The target is a transglycosylase from Paenibacillus, or possibly one domain of it. The binding site spans its N-terminal strands and loops and an adjoining helical surface, where hydrophobic patches lie among many charged side chains.

Target sequence: MKVKCNSCKRDFRVENIRTEDMENGVERTLFSCPFCRREYTGFYTDDSIRSLQKKIQKAVAKLGNDNYDQKVLKKRIAKLQQKIKGEIDALKARMEPADSERRNSE

Starting binder, a 70-residue minibinder: QLTPEEAFRENMEKMYKILEKIAEEKSSGGNFSEEVSEELKEISSDESKAFLKHFFKGPELYKKLKKLLN

Modelled complex:
């Protein structure tokens, strides 16, 4: 994926995606502009999100295995994706309130 | 023109859609389409690998998707 850096305006490819441990069991997934080193957060995870990630991985491992009802697996994967998306969005809002808190303070 | 953060989020949505397509194809007993394989390649194979590794915590989902595509 090729993007334009907000700070230095140079184009770069999103590579070397990495994680940082933060407090309270939160992990931050990020990448950097290789020219000016500005950081970009992709998402944060916590223990709940990571548990959902493992559940998706287990469900995908069962795809194509006739011992498991494939229609039920499809529905379960869709539900897990919706839940992960919601929890990732909520966690990011908690970790980055400055972007969402601009005129509501007093 | 998307910011780097918005572009990353667009990739998240593409990966959700790819996973849904894989689940649909496997749940109906079909073989993986070349469409699914091409969609992964169009997101960039390196970025797709890194995204799945980090987005779903570790490379397990990427390894499973790669296995299912073969």
């Amino acid at each position: 994926m090729k993007v334009k850096c907000n700070s230095c305006k140079r184009d770069f490819r999103v590579e070397n995606i990495r994680t940082e441990d933060m407090e309270n069991g939160v992990e931050r997934t990020l990448f950097s502009c290789p020219f000016c080193r500005r950081e970009y957060t992709g998402f944060y995870t916590d223990d709940s999100i990571r548990s959902l990630q493992k559940k998706i991985q287990k469900a995908v491992a069962k795809l194509g295995n006739d011992n498991y009802d494939q229609k039920v697996l499809k529905k379960r994967i869709a539900k897990l994706q919706q839940k992960i998306k919601g929890e990732i969005d909520a966690l990011k809002a908690r970790m980055e309130p400055a972007d969402s808190e601009r005129r509501n303070s007093e | 023109q998307l910011t780097p953060e918005e572009a990353f989020r667009e990739n998240m949505e593409k990966m959700y859609k790819i996973l849904e397509k894989i689940a649909e194809e496997k749940s109906s007993g079909g073989n993986f389409s070349e469409e699914v394989s091409e969609e992964l390649k169009e997101i960039s194979s390196d970025e797709s690998k890194a995204f799945l590794k980090h987005f779903f915590k570790g490379p397990e989902l990427y390894k499973k998707l790669k296995k299912l595509l073969n």

Every structure and binding effect described here is predicted by computation, not measured. Substituted residues belong to the binder, and the partners they touch belong to the target.

## Variant 1

The substitutions are S to A at position 27 and F to L at position 55. S27 rests against target Q70 and K74, and F55 against F43 and I88. Predicted affinity rises, and this becomes the current lead. A27 meets K71 and K74, while L55 keeps F43 but loses I88. Alanine may help by stabilizing the helix, though either substitution could be responsible.

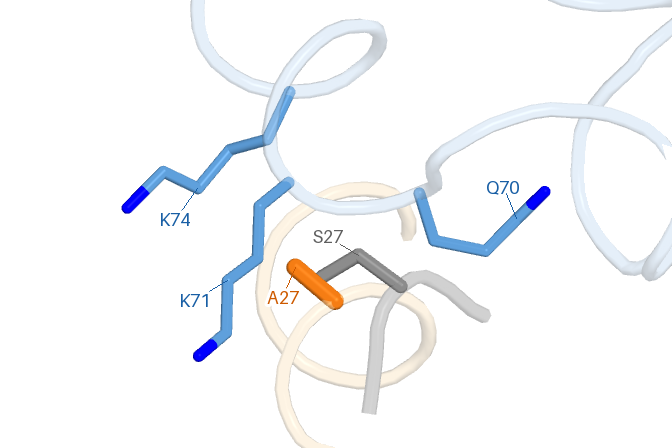
S to A at position 27 beside Q70, K71 and K74, with the old side chain gray, the new orange and target residues blue. Each close-up shows one of several predicted models, with close polar atoms joined by dashes; only those that persist from model to model count as bonds in the text.

## Variant 2

Two aromatics change: F to M at position 8 and Y to L at position 16. F8 sits among target M1, I17, F31, G42 and F43, while Y16 touches Q81, I84 and K85. The variant scores below the current lead. M8 loses I17 and F43, and L16 loses I84. Methionine may fill the hydrophobic pocket less well than a broad ring.

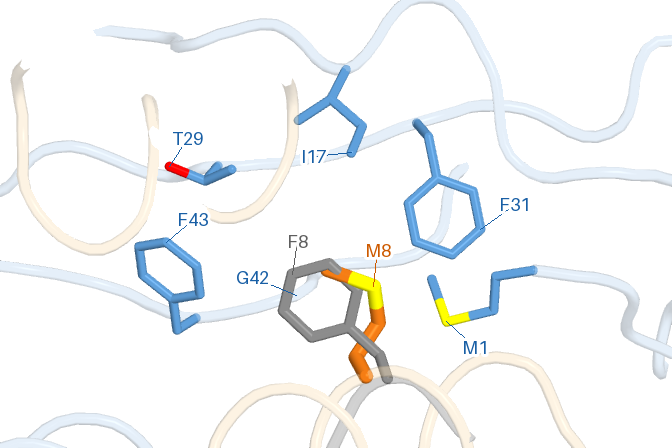
F to M at position 8, with target M1, I17, F31 and F43.

## Variant 3

This variant combines S to N at position 48, K to R at position 57 and K to I at position 64. S48 has no lasting partner, K57 forms a salt bridge with target E27, and K64 touches V60, A61 and L63. The modelled interface improves, and all three carry forward. R57 keeps the bridge and adds packing against R50, despite their like charges. N48 stays free, while I64 covers V60 and A61, a nonpolar patch that plausibly suits it.

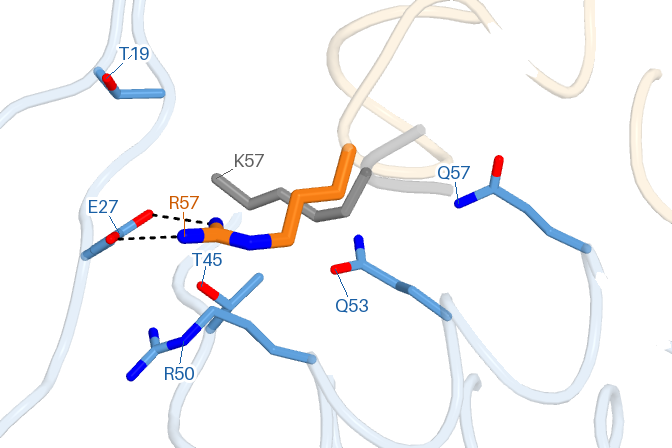
K to R at position 57, with target E27, R50 and Q53.

## Variant 4

Next come A to R at position 23, H to Q at position 54 and F to H at position 56. A23 touches target L63 and K74, H54 hydrogen-bonds to the I17 backbone, and F56 lies against I56 and Q57. Predicted affinity is far lower. R23 touches V60 instead, Q54 loses the hydrogen bond, and H56 moves to F43 and I88. Arginine may be too bulky here, but all three positions are disturbed.

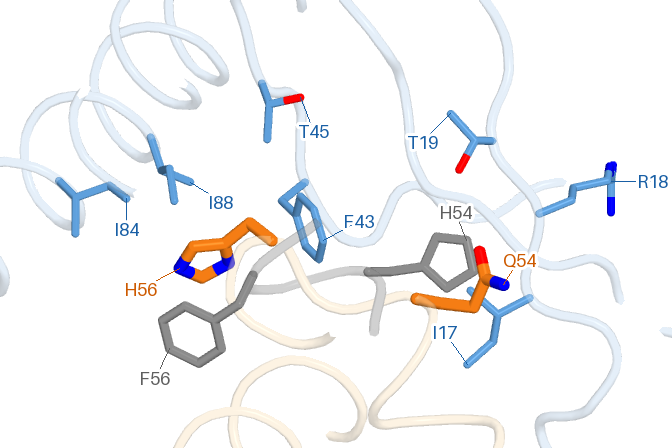
H to Q at position 54 and F to H at position 56, with target I17, F43 and I88.

## Variant 5

The pair here is F to I at position 51 and L to M at position 61. F51 touches target M1 and I17, while L61 packs against V60 and bonds through its backbone to Q57. This scores above the current lead and replaces it. I51 keeps both partners, and M61 spreads across I56, Q57 and V60. Its longer, flexible chain probably follows the helix surface better.

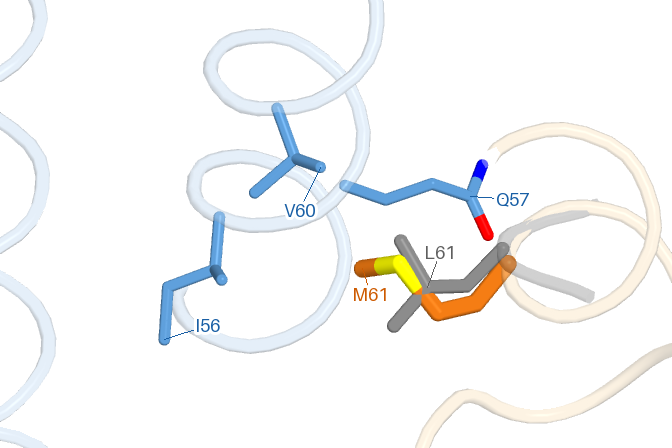
L to M at position 61, with target I56, Q57 and V60.

## Variant 6

A to V at position 50 accompanies M to L at position 61. A50 only grazes target E15 and I17, whereas M61 spans I56, Q57 and V60. The modelled interface deteriorates sharply. V50 gains packing on I17, but L61 again packs only on V60. This supports methionine's value, although valine may also contribute to the loss.

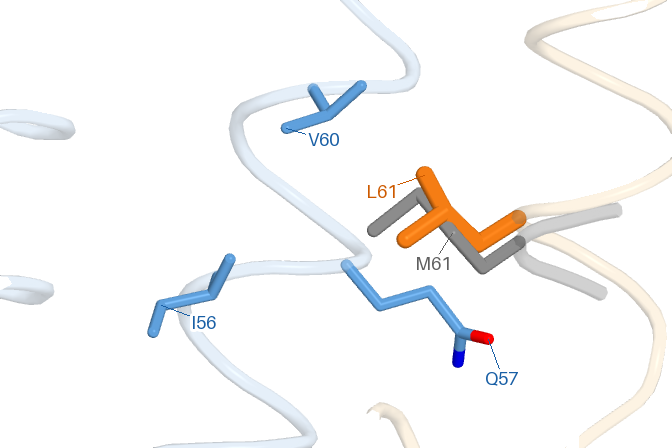
M to L at position 61, with target I56, Q57 and V60.

## Variant 7

The substitutions are A to P at position 7, L to F at position 55 and R to Y at position 57. A7 brushes target M1 and V3, L55 touches F43, and R57 pairs with E27. Predicted affinity falls steeply. P7 packs on M1 and V3, F55 keeps F43, and Y57 relocates to I56, Q81 and I84. The lost salt bridge is one suspect, and proline's strain on a helix is another.

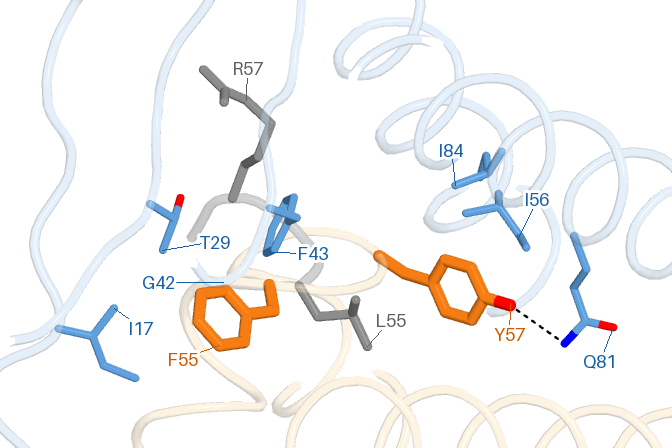
R to Y at position 57 and L to F at position 55, with target F43, I56 and Q81, the old binder overlaid on the new pose.

## Variant 8

R to Y at position 57 returns, now with E to V at position 5. R57 bridges to target E27, while E5 touches Y40 and hydrogen-bonds to the T41 backbone. The variant scores far below the current lead. V5 keeps only Y40, and Y57 again abandons E27. Two large losses sharing tyrosine suggest that position 57 needs its positive charge.

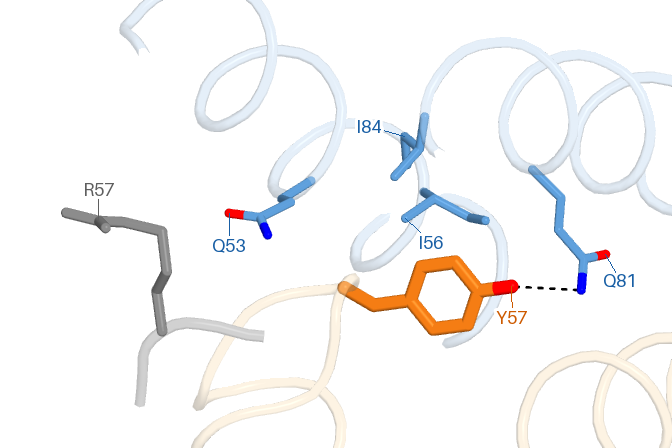
R to Y at position 57, with target I56, Q81 and I84, the old binder overlaid on the new pose.

## Variant 9

E to Q at position 47 is paired with M to F at position 61. E47 hydrogen-bonds to the target's M1 backbone and forms a salt bridge with R13, while M61 covers I56, Q57 and V60. Predicted affinity is much lower. Q47 touches M1 and V14 but loses both polar links, and F61 retains only V60. Either the missing charge or the rigid ring could be responsible.

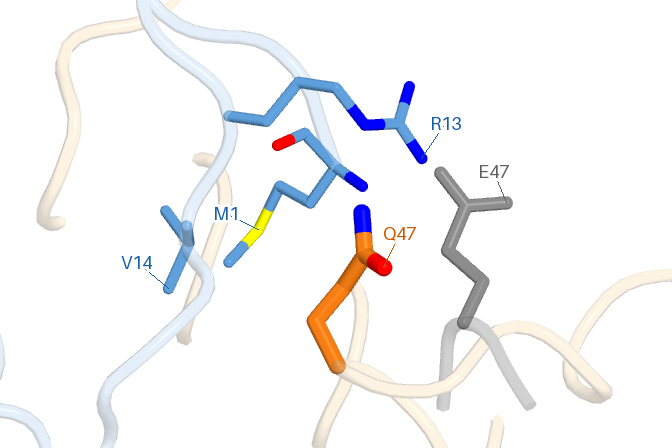
E to Q at position 47, with target M1, R13 and V14, the old binder overlaid on the new pose.

## Variant 10

This variant makes R to I at position 9 and E to N at position 24. R9 and E24 form salt bridges with target D89 and K74, respectively. Predicted affinity is essentially unchanged, so the current lead stays. Both bridges vanish, with I9 skimming G42 and K92 and N24 still touching K74. Such charge pairs may gain little when water competes for them.

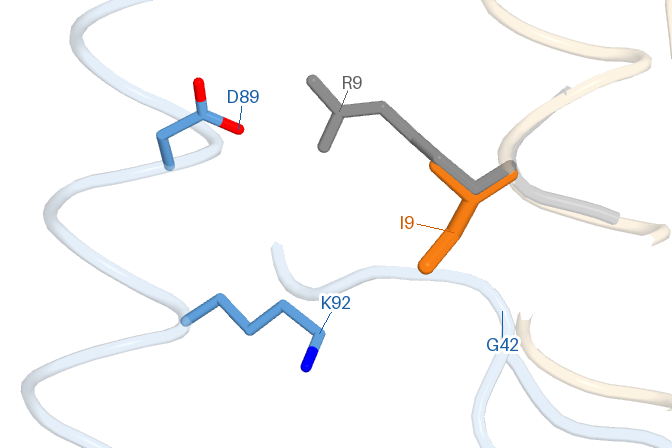
R to I at position 9, with target G42, D89 and K92.

## Variant 11

M to Q at position 61 comes with L to F at position 68. M61 lies over target I56, Q57 and V60, and L68 scarcely reaches L63. The modelled interface deteriorates badly. F68 packs on L63, while Q61 hydrogen-bonds to Q57 but leaves I56 and V60. A polar amide is probably a poor cover for those hydrophobic residues.

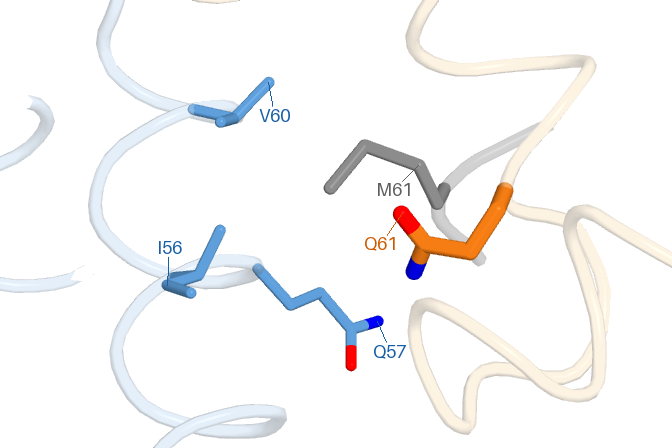
M to Q at position 61, with target I56, Q57 and V60.

## Variant 12

N to M at position 11 joins Y to L at position 16. N11 touches target M1, and Y16 touches Q81, I84 and K85. Predicted affinity is higher, making this the current lead. Both positions keep their packing partners, and the binder's M12 gains target I88. Methionine may suit the nonpolar M1 better than asparagine does. Since L16 is acceptable here, the loss in variant 2 more likely came from position 8.

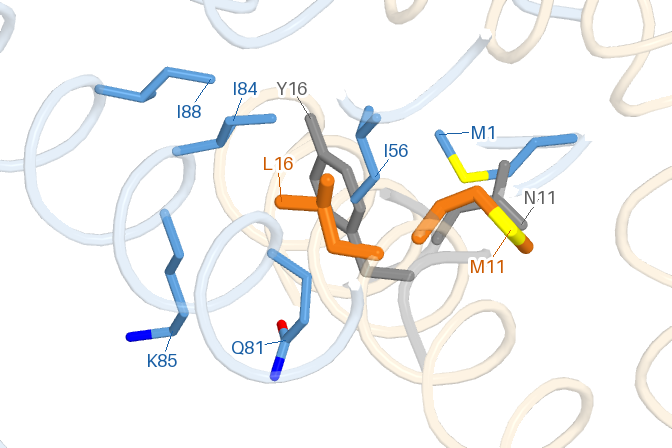
Y to L at position 16 and N to M at position 11, with target M1, Q81, I84 and K85.

## Variant 13

The substitutions are E to L at position 20, N to L at position 48 and E to N at position 60. E20 touches target A78 and hydrogen-bonds to Q81, N48 grazes M1, and E60 rests on Q57. Predicted affinity falls a long way. L20 keeps only A78, L48 has no steady partner, and N60 hardly reaches Q57. These modest contact changes do not explain so large a loss.

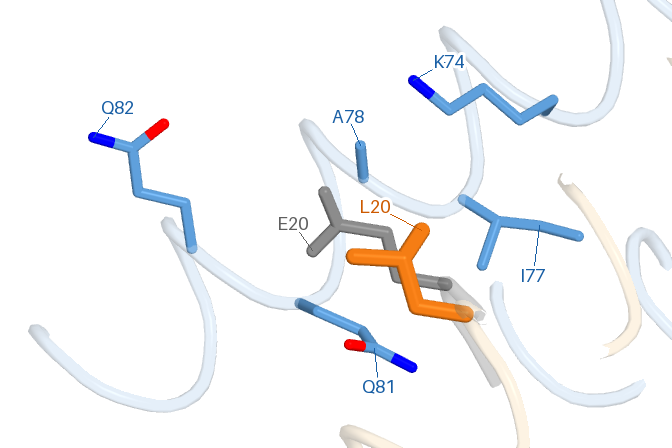
E to L at position 20, with target A78 and Q81.

## Variant 14

This variant has E to D at position 5, A to Q at position 7 and N to E at position 48. E5 touches target Y40 and bonds to the T41 backbone, A7 touches M1, and N48 grazes it. It scores below the current lead. Q7 shifts to K2 and V3, and E48 has no steady partner. D5 loses the T41 bond, perhaps because aspartate is too short.

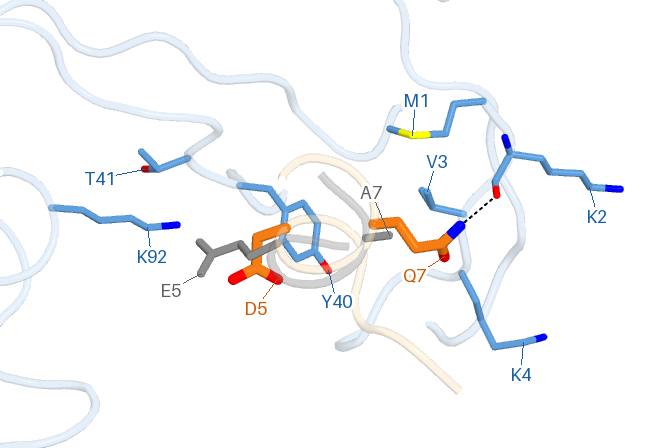
E to D at position 5 and A to Q at position 7, with target K2, V3, Y40 and T41.

## Variant 15

K to D at position 17 accompanies E to L at position 20. K17 brushes target Q81, while E20 bonds to it and touches A78. The variant scores level with the current lead and is not kept. D17 bonds to Q81 and forms a salt bridge with K85, and L20 touches K74 and A78. Gains and losses may cancel, or both positions may matter little.

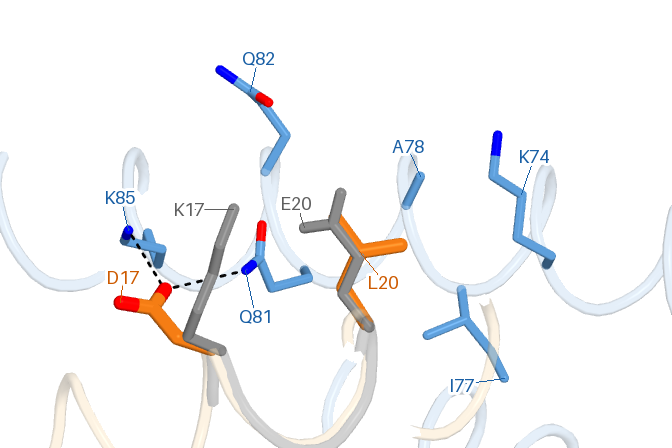
E to L at position 20 and K to D at position 17, with target K74, A78, Q81 and K85.

## Variant 16

E to L at position 20 is now paired with E to G at position 60. E20 contacts target A78 and Q81, and E60 contacts Q57. Predicted affinity holds steady, and the current lead remains. L20 loses the Q81 bond, and G60 barely meets Q57. Both contacts seem dispensable, which points to L48 or N60 as the trouble in variant 13.

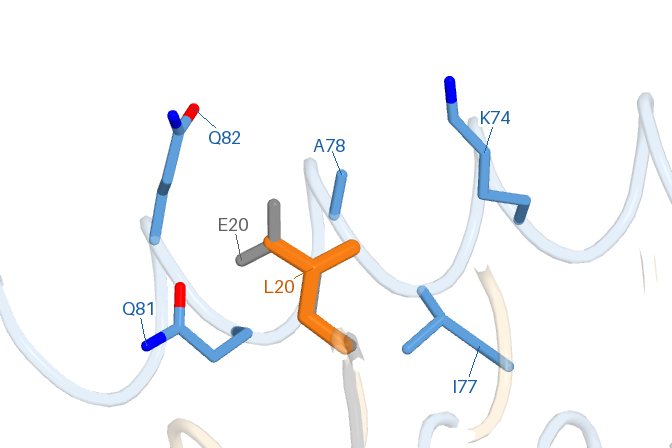
E to L at position 20, with target K74, A78 and Q81.

## Variant 17

K to V at position 26 joins E to G at position 60. K26 touches target L63, and E60 touches Q57. The modelled interface is no better or worse, so neither is kept. V26 keeps L63 and adds Q70, while G60 again nearly loses Q57. Valine probably just replaces the packing of lysine's hydrocarbon stem.

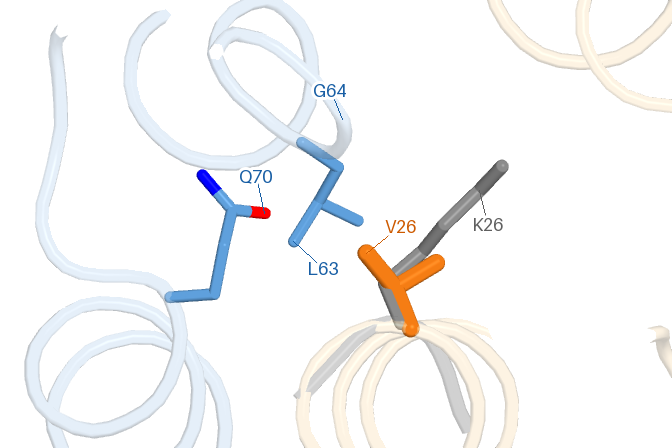
K to V at position 26, with target L63, G64 and Q70.

## Variant 18

The substitutions are K to D at position 17 and K to Y at position 53. K17 grazes target Q81, and K53 has no lasting partner. Predicted affinity stays about the same, leaving the current lead in place. Y53 remains free, and D17 again engages Q81 and K85. The binder's E13 loses its packing on K85, so one contact may simply displace another.

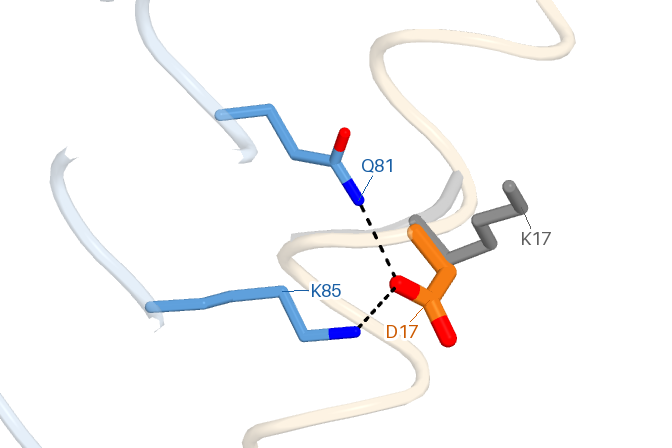
K to D at position 17, with target Q81 and K85.

## What this target wants

The best design is variant 12, which accumulates the substitutions of variants 1, 3, 5 and 12. Its modelled interface is confident, and it scores far above the start.

Final binder: QLTPEEAFREMMEKMLKILEKIAEEKASGGNFSEEVSEELKEISSDENKAILKHLFRGPEMYKILKKLLN

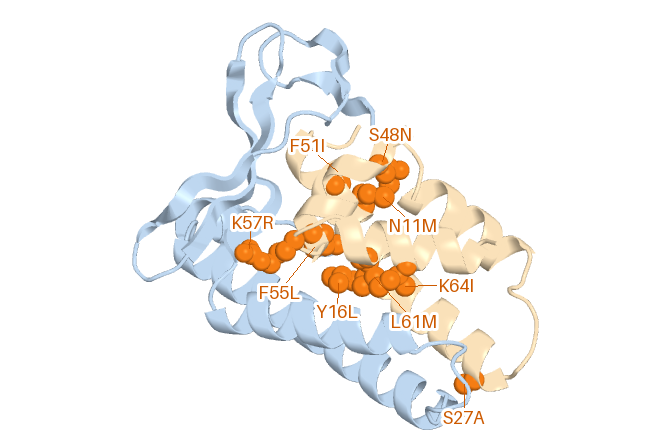
The final complex, with the target pale blue, the binder pale orange and side chains that differ from the start as orange spheres.

The predictions favor well-fitted hydrophobic packing on both parts of the site, although no substitution was tested alone. On the strand side, they favor binder F8 in the pocket around target M1, F31 and F43, supported by binder M11, I51 and L55. On the helical side, they favor flexible binder M61 across target I56, Q57 and V60, with binder L16 and I64 adding packing and small alanines at positions 23 and 27.

The favored polar anchors are a positive side chain at position 57 facing target E27, glutamate at position 47 by target M1, histidine at position 54 by target I17, and probably glutamate at position 5 by target T41. Salt bridges from binder positions 9, 17 and 24 appear to add little.

The predictions argue against tyrosine at position 57 and against leucine, phenylalanine or glutamine at position 61. More tentatively, they discourage shrinking the binder's F8, enlarging its A23 or neutralizing its E47.